# Shaping a helical minibinder against sepiapterin reductase

The surface of sepiapterin reductase covered by this binder is made of short helical stretches and the loops beside them, with nonpolar side chains, acidic groups and exposed backbone all within reach. An 84-residue minibinder lies across it on two helices.

Target sequence: MTKVILITGCSSGLGVSIAVQAAQAGHTVYATMRNLSKRGALDTAASEAGVSLNVLALDVQDSATIVSAVGAIIAKEGRIDTLINNAGAGYVRSTEQALEEDISWVMDVNFMGVVRCTKAVMPYMRKARAGHVITIGSVGGLVGQPFNEIYCGAKFGVEGYMEAMASYITPSFGIHFTTVEPGGIVSEFANSALKQIEASGGMLDDEYTPILQAYIGGATSRQSGDVYQTADEVASVVMDVLGAENPPVRCRTSNWGEDLCQLKTGLDPDGKKLQAKIVEQFLGQ

Starting binder sequence: SDNDTIEELEAKLAEVEEEIEETEALVEYYQKLLEKVKKAGGKNSKAIQKIINAILSPLYIALMWLKGKRHRLKKKIEKKKKEQ

The two are predicted to dock like this:
Amino acid sequence: MTKVILITGCSSGLGVSIAVQAAQAGHTVYATMRNLSKRGALDTAASEAGVSLNVLALDVQDSATIVSAVGAIIAKEGRIDTLINNAGAGYVRSTEQALEEDISWVMDVNFMGVVRCTKAVMPYMRKARAGHVITIGSVGGLVGQPFNEIYCGAKFGVEGYMEAMASYITPSFGIHFTTVEPGGIVSEFANSALKQIEASGGMLDDEYTPILQAYIGGATSRQSGDVYQTADEVASVVMDVLGAENPPVRCRTSNWGEDLCQLKTGLDPDGKKLQAKIVEQFLGQ
Amino acid sequence: SDNDTIEELEAKLAEVEEEIEETEALVEYYQKLLEKVKKAGGKNSKAIQKIINAILSPLYIALMWLKGKRHRLKKKIEKKKKEQ
Repeated sequence: MTKVILITGCSSGLGVSIAVQAAQAGHTVYATMRNLSKRGALDTAASEAGVSLNVLALDVQDSATIVSAVGAIIAKEGRIDTLINNAGAGYVRSTEQALEEDISWVMDVNFMGVVRCTKAVMPYMRKARAGHVITIGSVGGLVGQPFNEIYCGAKFGVEGYMEAMASYITPSFGIHFTTVEPGGIVSEFANSALKQIEASGGMLDDEYTPILQAYIGGATSRQSGDVYQTADEVASVVMDVLGAENPPVRCRTSNWGEDLCQLKTGLDPDGKKLQAKIVEQFLGQ
Repeated sequence: SDNDTIEELEAKLAEVEEEIEETEALVEYYQKLLEKVKKAGGKNSKAIQKIINAILSPLYIALMWLKGKRHRLKKKIEKKKKEQ
């Protein structure tokens, strides 16, 4: 079944892989990014794969751009079947070192951006009694990690938000909510963290420095072998979720990620037992 | 230092900018190589990935130091220009 798909964060990395694979599967894809001048990687990947994409400007921090992009899709297609909340940014700073402006920015991009985009599509999916909101979370939304406490806070917020929506929107309106939780995508974390670090002074020379250097060494060591995935591998899991007749509430994308999260998710790996319990407890269904 | 002229600071900044560009090029090269090795797989894939990551780790650390130095130099130059 051909779907109309809106994807945020498509200027590089996972967003590019998802957009291209969705188009290869025959879907109508609206790949979006904050700055259209950065569409080169997406255009190259689409050309190499022999697919066509629709590209729109959308900044998850700017509701007007979200409303405009959604409006354009509805005007042309009459529907949005799937929203993929992929836009996000890494942030590696100890809380003591972090600027409050950066903390607010991390929360706004990684959490409020998901809320804004979901809010914008909900009226259309509700009227259709159908839809799927797929959000790219992280194992960092289930497990806190050193120096990532601010990023993890935003991603934990996404987990709670998606669970709450799944607990009543799904049984009431037939709209599904899935959080896809990668363990790590090759080079993506480092590139995102390096992009954000300069404004707060880069590597600081204090008592955190040797600890952070050890953390970076460990993180890059984990990029070896089966721990970290390529963007295409994670996108393949997203495509499996998109094609599922009965999609999960959550899923990890690798065995390493599954093992890391086992203490939090082991009793209910796809989140459906908890969903059913909350529906029963709070809605009597 | 505190005694550097604006011209001396701008020369230092240009050197740091060049080092950042060179280091970013190396990071990009090894990141692309890592992705290719991981996609290809094979018996030696894990060992080769470990070698690449051993190269990448110090490059990431160097970039963090260099970006901090660029930031501080830019702030020094802005401060001295305001004092003129």

Every structure here, like every gain or loss in affinity, is computed rather than measured. Each step applies its mutations to the reference, the best design so far, which is initially the starting binder.

## 1. Y60I/K67N

The predicted affinity of Y60I/K67N shows a steep decline from the reference. Before mutation, Y60 on the binder's second helix rests against target A190, L194 and T220, while K67 hydrogen-bonds to the backbone of target L194 and lies along E198.

The variant cannot be placed reliably on the target. Both replacements are shorter and may fail to reach this surface, but their effects cannot be separated. Neither is kept.

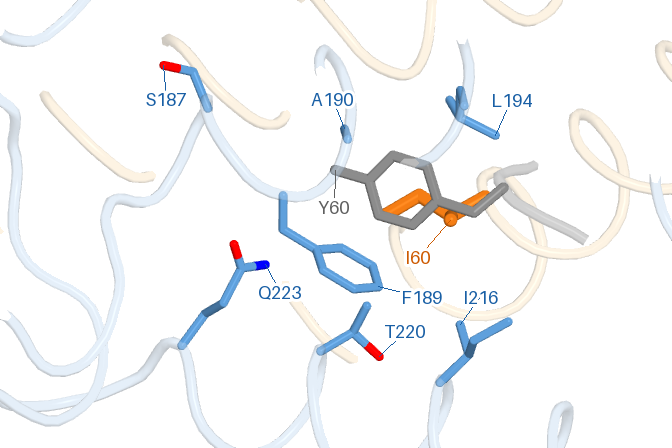
Y60I near target A190, L194 and T220, with the old side chain in gray, the new one in orange and target residues in blue. Only one of the repeated predictions is pictured each time, with dashes for its possible hydrogen bonds; the text counts only contacts that most of the models share.

## 2. E21A/A54F/A62P

Once E21A/A54F/A62P is in the sequence, affinity is expected to be far lower. None of the original residues touches the target consistently, and the variant has no dependable bound structure, so contacts do not explain the loss. Proline generally disrupts helices, and a bulky phenylalanine could crowd its neighbors. The reference stands.

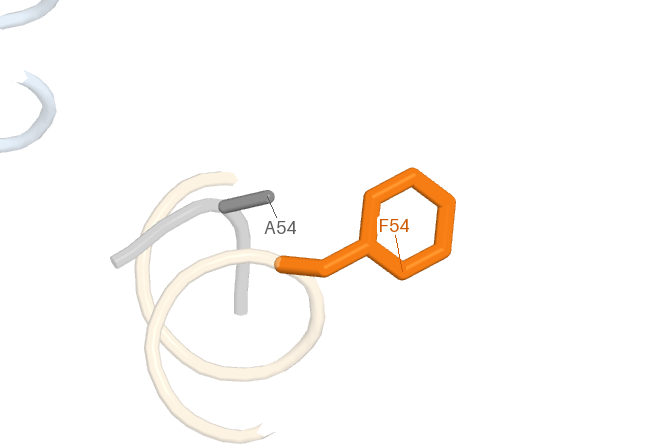
A54F on the binder, with no target residue near enough to draw.

## 3. K38M/K50A

K38M/K50A is predicted to leave the binder less able to bind. K38, on the first helix, contacts target V186 and Y228 and hydrogen-bonds to the backbone of G225 and Y228. Binder K50 only grazes target S224.

Methionine cannot donate lysine's hydrogen bonds, but the variant's placement is uncertain and neither mutation can be singled out. The pair is dropped.

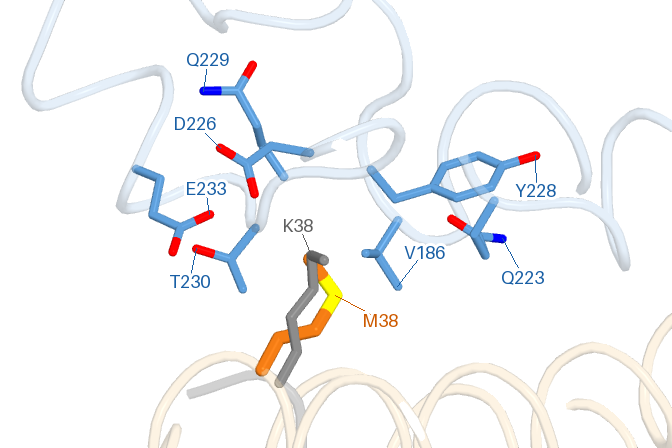
K38M beside target V186, Y228, Q229 and T230.

## 4. E35I/K38M/N53M

According to the model, E35I/K38M/N53M greatly boosts affinity. Binder E35 has no stable partner on the target, whereas I35 meets V186. M38 gives up lysine's backbone hydrogen bonds but keeps target V186 and Y228 and adds Q229 and T230. M53 trades hydrogen bonds with target T220, Q223 and S224 for packing against Y228, while still touching T220. Binder L34, K46 and Q49 lose their packing against target Q223, G225 and S224, respectively.

A nonpolar patch around target V186 and Y228 plausibly outweighs the lost polar bonds. K38M also appears in the losing variant of step 3, so a mutation must be judged with its companions. This variant becomes the reference.

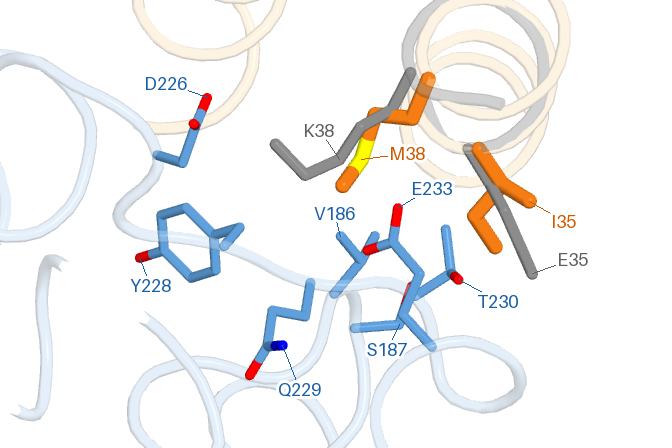
K38M and E35I with target V186, S187, Y228, Q229 and T230.

## 5. M38H/M53A/Y60M

For M38H/M53A/Y60M, computed affinity is sharply down. In the reference, binder M38 and M53 both lean on target Y228, and Y60 covers target A190 and L194.

No trustworthy complex emerges for the variant. Histidine is more polar than methionine, alanine is much smaller, and methionine lacks tyrosine's ring, so packing may suffer at several sites together. The reference is retained.

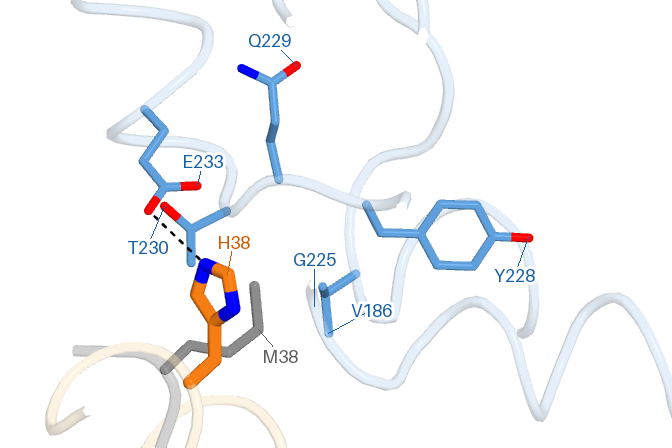
M38H among target V186, Y228, Q229 and T230.

## 6. K39A/I61T

The modelled complex with K39A/I61T is much less tightly bound than the reference. Binder K39 forms a salt bridge with target D232, and I61 sits against target Q213 and I216.

The new contacts cannot be read with confidence. Alanine removes the charge, and threonine puts a hydroxyl where a nonpolar side chain fits, so either could contribute. Both are discarded.

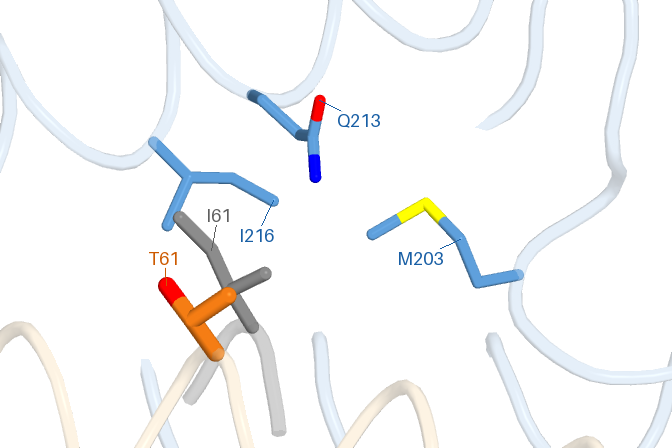
I61T facing target M203, Q213 and I216.

## 7. K46R/M53S

The affinity estimate for K46R/M53S marks a decline from the reference. Binder R46 preserves lysine's salt bridge with target D226 and adds contact with G225. S53 still touches target T220 but no longer reaches Y228. Elsewhere, binder M64 gains target L194 and H71 loses target A199.

Since the salt bridge survives, lost packing against Y228 is a reasonable suspect, though it is not tested alone. The reference stays.

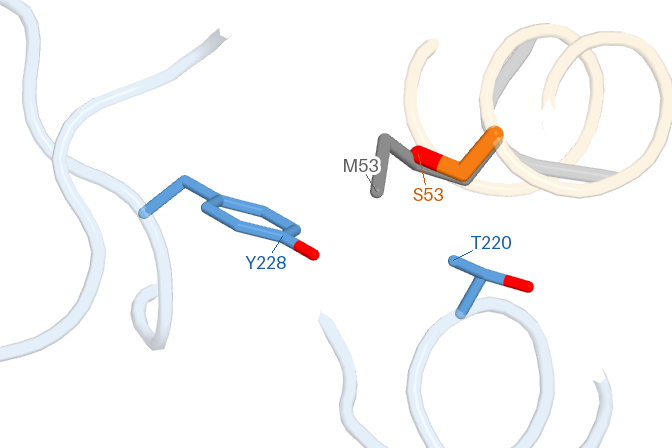
M53S next to target T220 and Y228.

## 8. M64I/K67W

With M64I/K67W in place, predicted affinity is higher. Binder I64 keeps methionine's contacts with target I197 and M203, including the backbone-to-backbone hydrogen bond to M203, and adds L194 and G202. W67 gives up lysine's salt bridge with target E198 and lies across both L194 and E198.

The surroundings shift too. Binder W65 gains a hydrogen bond to target Q213, L63 and H71 lose contacts, and E24 now sits near the like-charged target E198. Broader nonpolar coverage of L194 may account for the net gain. Both mutations enter the reference.

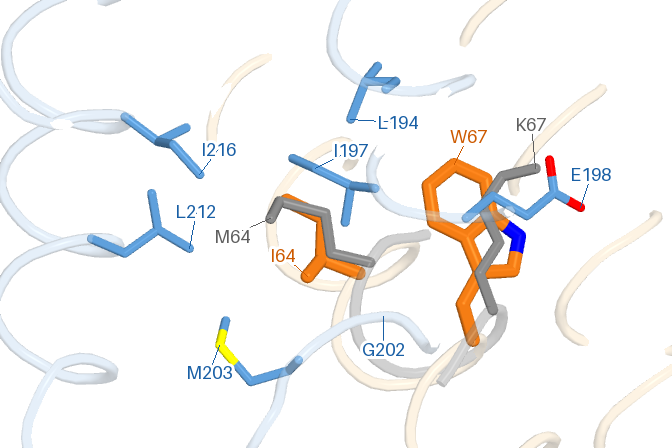
M64I and K67W against target L194, I197, E198, G202 and M203.

## 9. M38N/Q49S/K50D

The M38N/Q49S/K50D variant is expected to be far less able to bind. Where M38 spans target V186, Y228, Q229 and T230, N38 retains only T230. S49 loses a glancing contact with target G225, and D50 brushes Q223 and G225 in place of S221.

Binder I35 also parts from target V186, K39 from D232 and M53 from T220. This suggests that the whole patch loosens, perhaps because asparagine is too short and polar to fill it. Nothing is carried forward.

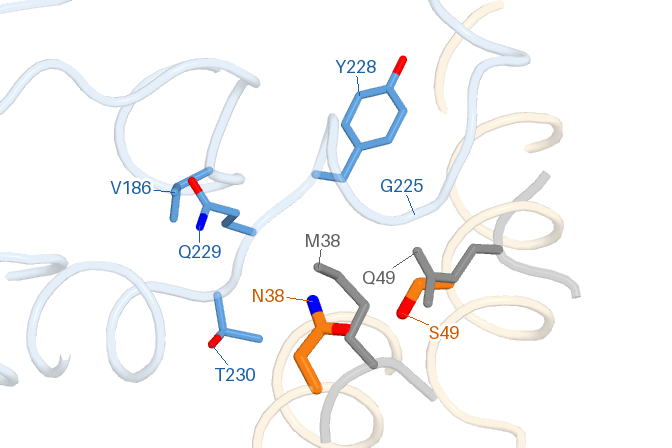
M38N and Q49S near target V186, G225, Y228 and T230.

## 10. S57N/G68I

The model indicates that S57N/G68I lowers affinity drastically. Binder S57 hydrogen-bonds to target T220, and G68 just skims the target loop from G201 to M203.

Both mutations add bulk where the second helix runs close to the target. Crowding is therefore plausible, although there is no reliable bound structure to confirm it. The small residues stay.

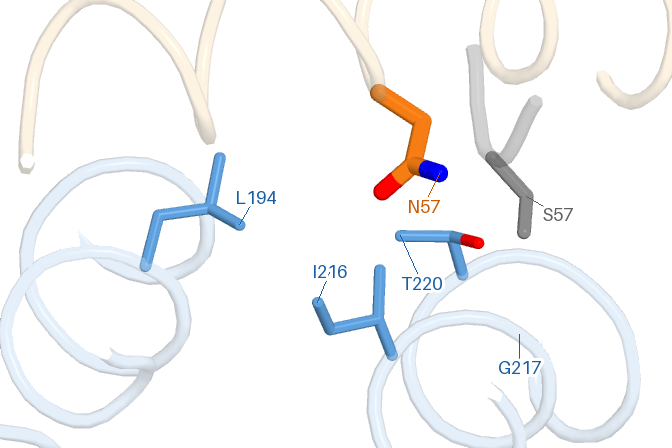
S57N with target L194, I216, G217 and T220.

## 11. E24N/W67N/H71S

Predicted affinity is far down for E24N/W67N/H71S. In the reference, binder E24 is near target E198, W67 covers L194 and E198, and H71 touches G201.

The variant's position on the target is unresolved. Removing the charge at position 24 should ease repulsion, so the loss more likely comes from replacing the rings with small polar groups. The reference is unchanged.

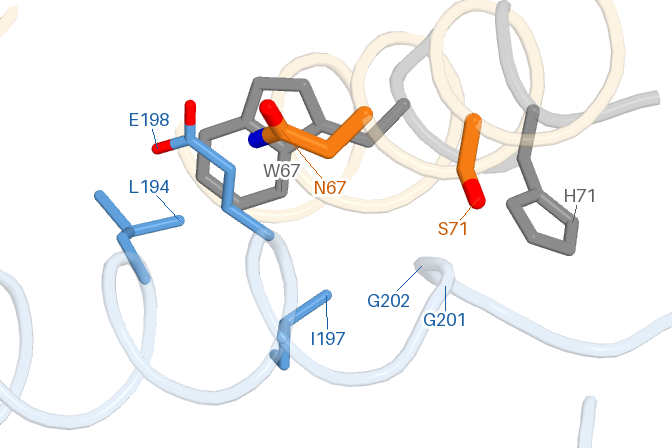
W67N and H71S beside target L194, I197, E198 and G201.

## 12. Q31Y/K39H/I64F

The Q31Y/K39H/I64F variant is computed to bind less tightly than the reference. Y31 loses glutamine's hydrogen bond to target N191, instead bonding to the S187 backbone and adding contact with V186. H39 exchanges the salt bridge with target D232 for packing against T230. F64 reaches target I216 but leaves G202.

Binder W67 gains target I197, while Y60 loses A190 and R72 loses its bond to the M203 backbone. The added packing apparently does not repay these losses, and the variant is set aside.

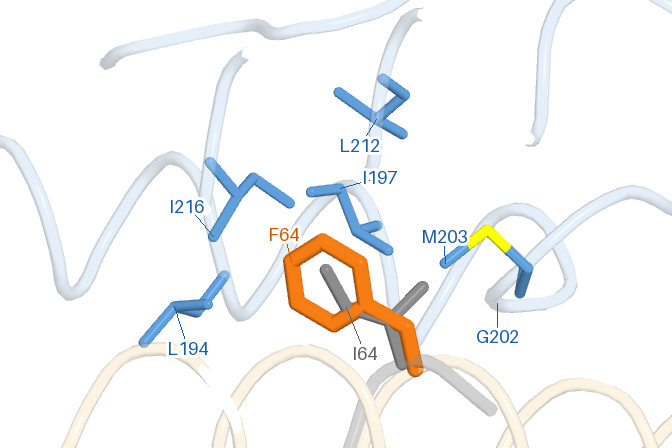
I64F surrounded by target L194, I197, M203 and I216.

## 13. V27I/Q31E

The prediction for V27I/Q31E is a decline in affinity from the reference. Binder position 27 makes no lasting target contact with either side chain. E31 still lies against target S187 and now hydrogen-bonds to it, but the bond to N191 is gone. So is the bond from binder R72 to the target M203 backbone.

As in step 12, losing N191 accompanies a poorer result. Glutamine's amide can both donate and accept hydrogen bonds, which may suit this site. Neither mutation is kept.

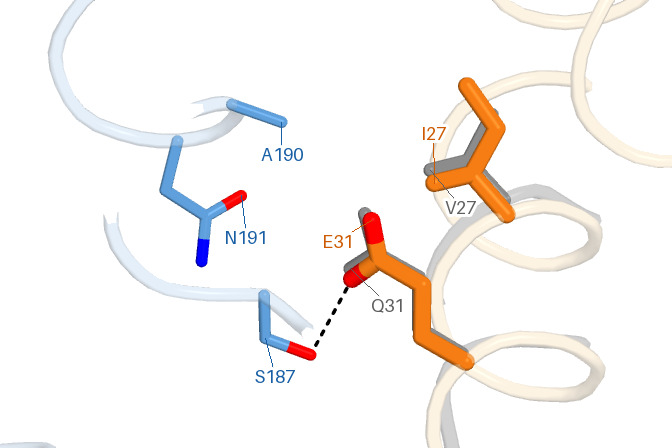
Q31E and V27I with target S187, A190 and N191.

## 14. E24R/I64M

Once E24R/I64M is introduced, affinity is predicted to be higher. Binder R24 turns the like-charge encounter with target E198 into a salt bridge. M64, the starting residue again, keeps target L194, I197 and M203 and the backbone bond, and touches I216 in place of G202.

The binder loses the K39 bridge to target D232 and the R72 bond to M203. Charge reversal is an appealing explanation for the gain, but methionine may share the credit. This variant becomes the reference.

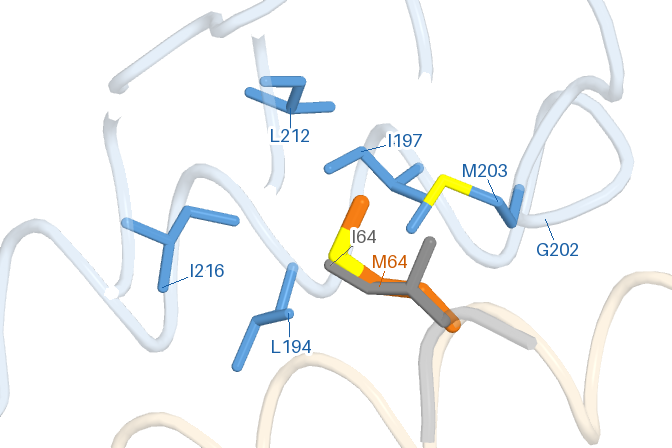
I64M among target L194, I197, G202, M203 and I216.

## 15. Q31M/M38Y/Y60I

Q31M/M38Y/Y60I is expected to leave the binder less able to hold the target. M31 touches target A190 instead of S187 and N191. Y38 gains hydrogen bonds to target E233 and the Y228 backbone but leaves V186. I60 only brushes target L194, where tyrosine covers both A190 and L194.

Binder L34 also loses V186, and M64 loses L194. Thinner coverage of these nonpolar target residues may outweigh the new bonds. The reference holds.

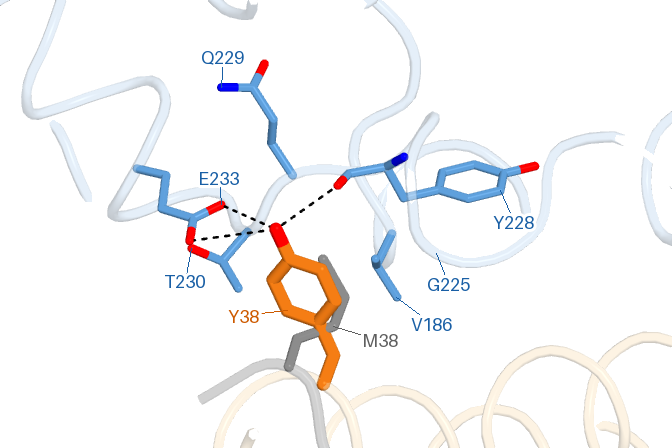
M38Y near target V186, Y228, T230 and E233.

## 16. R24E/W65K

By the model's estimate, R24E/W65K lowers affinity. Binder E24 again faces the negative charge of target E198, with the salt bridge gone. W65 spans target M203, D205 and T209 and hydrogen-bonds to Q213, whereas K65 keeps only M203 and forms no bridge with D205. Binder K46 also loses its bridge to target D226.

Repulsion and reduced packing could both contribute. Neither mutation is adopted.

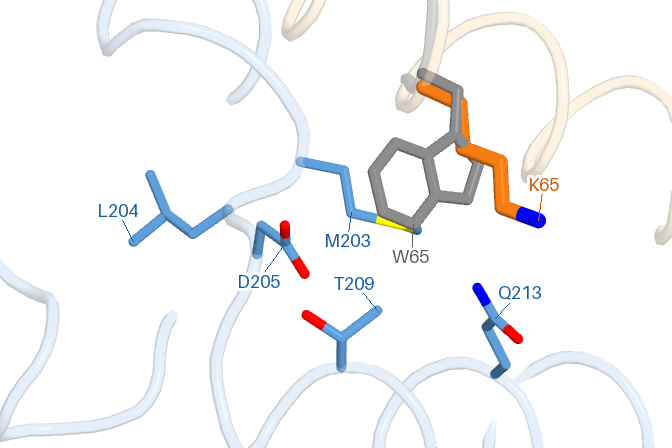
W65K beside target M203, D205, T209 and Q213.

## What this target wants from a binder

The best design in the series is the reference from step 14. It carries E24R/E35I/K38M/N53M/K67W, has a confidently modelled interface, and is predicted to bind far better than the start.

Final binder sequence: SDNDTIEELEAKLAEVEEEIEETRALVEYYQKLLIKVMKAGGKNSKAIQKIIMAILSPLYIALMWLWGKRHRLKKKIEKKKKEQ

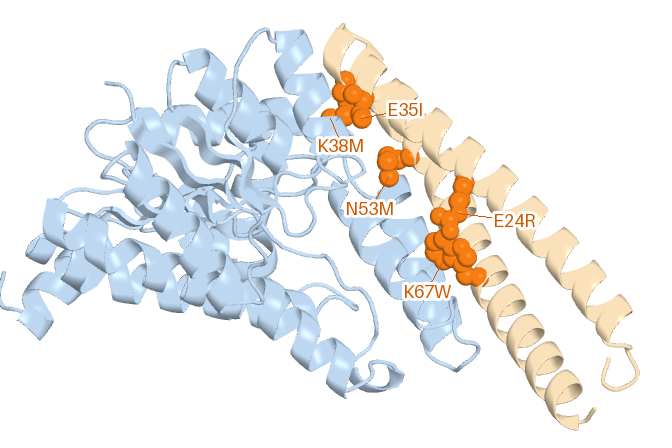
The whole final complex, with the target in pale blue, the binder in pale orange and side chains that differ from the start as orange spheres.

The predictions favor nonpolar coverage of two areas, although mutations are tested in groups and individual roles remain inferences. Around target V186, Y228 and T220, they favor aliphatic side chains and flexible methionines: binder L34, I35, M38 and M53. Across target A190, L194, I197, M203 and I216, they favor the binder's aromatic Y60, W65 and W67, together with I61 and M64. Isoleucine also appears workable at position 64, whose backbone bonds to target M203.

Around this packing, the preferred designs match polar groups. Binder R24 and R70 pair with target E198, K46 pairs with D226, and the Q31 amide bonds to N191.

The predictions disfavor variants that shrink the main packing residues or make them polar, place a negative charge opposite target E198, or give up the bond to N191. They also argue for caution with added bulk at binder positions 57 and 68, and with proline inside the second helix.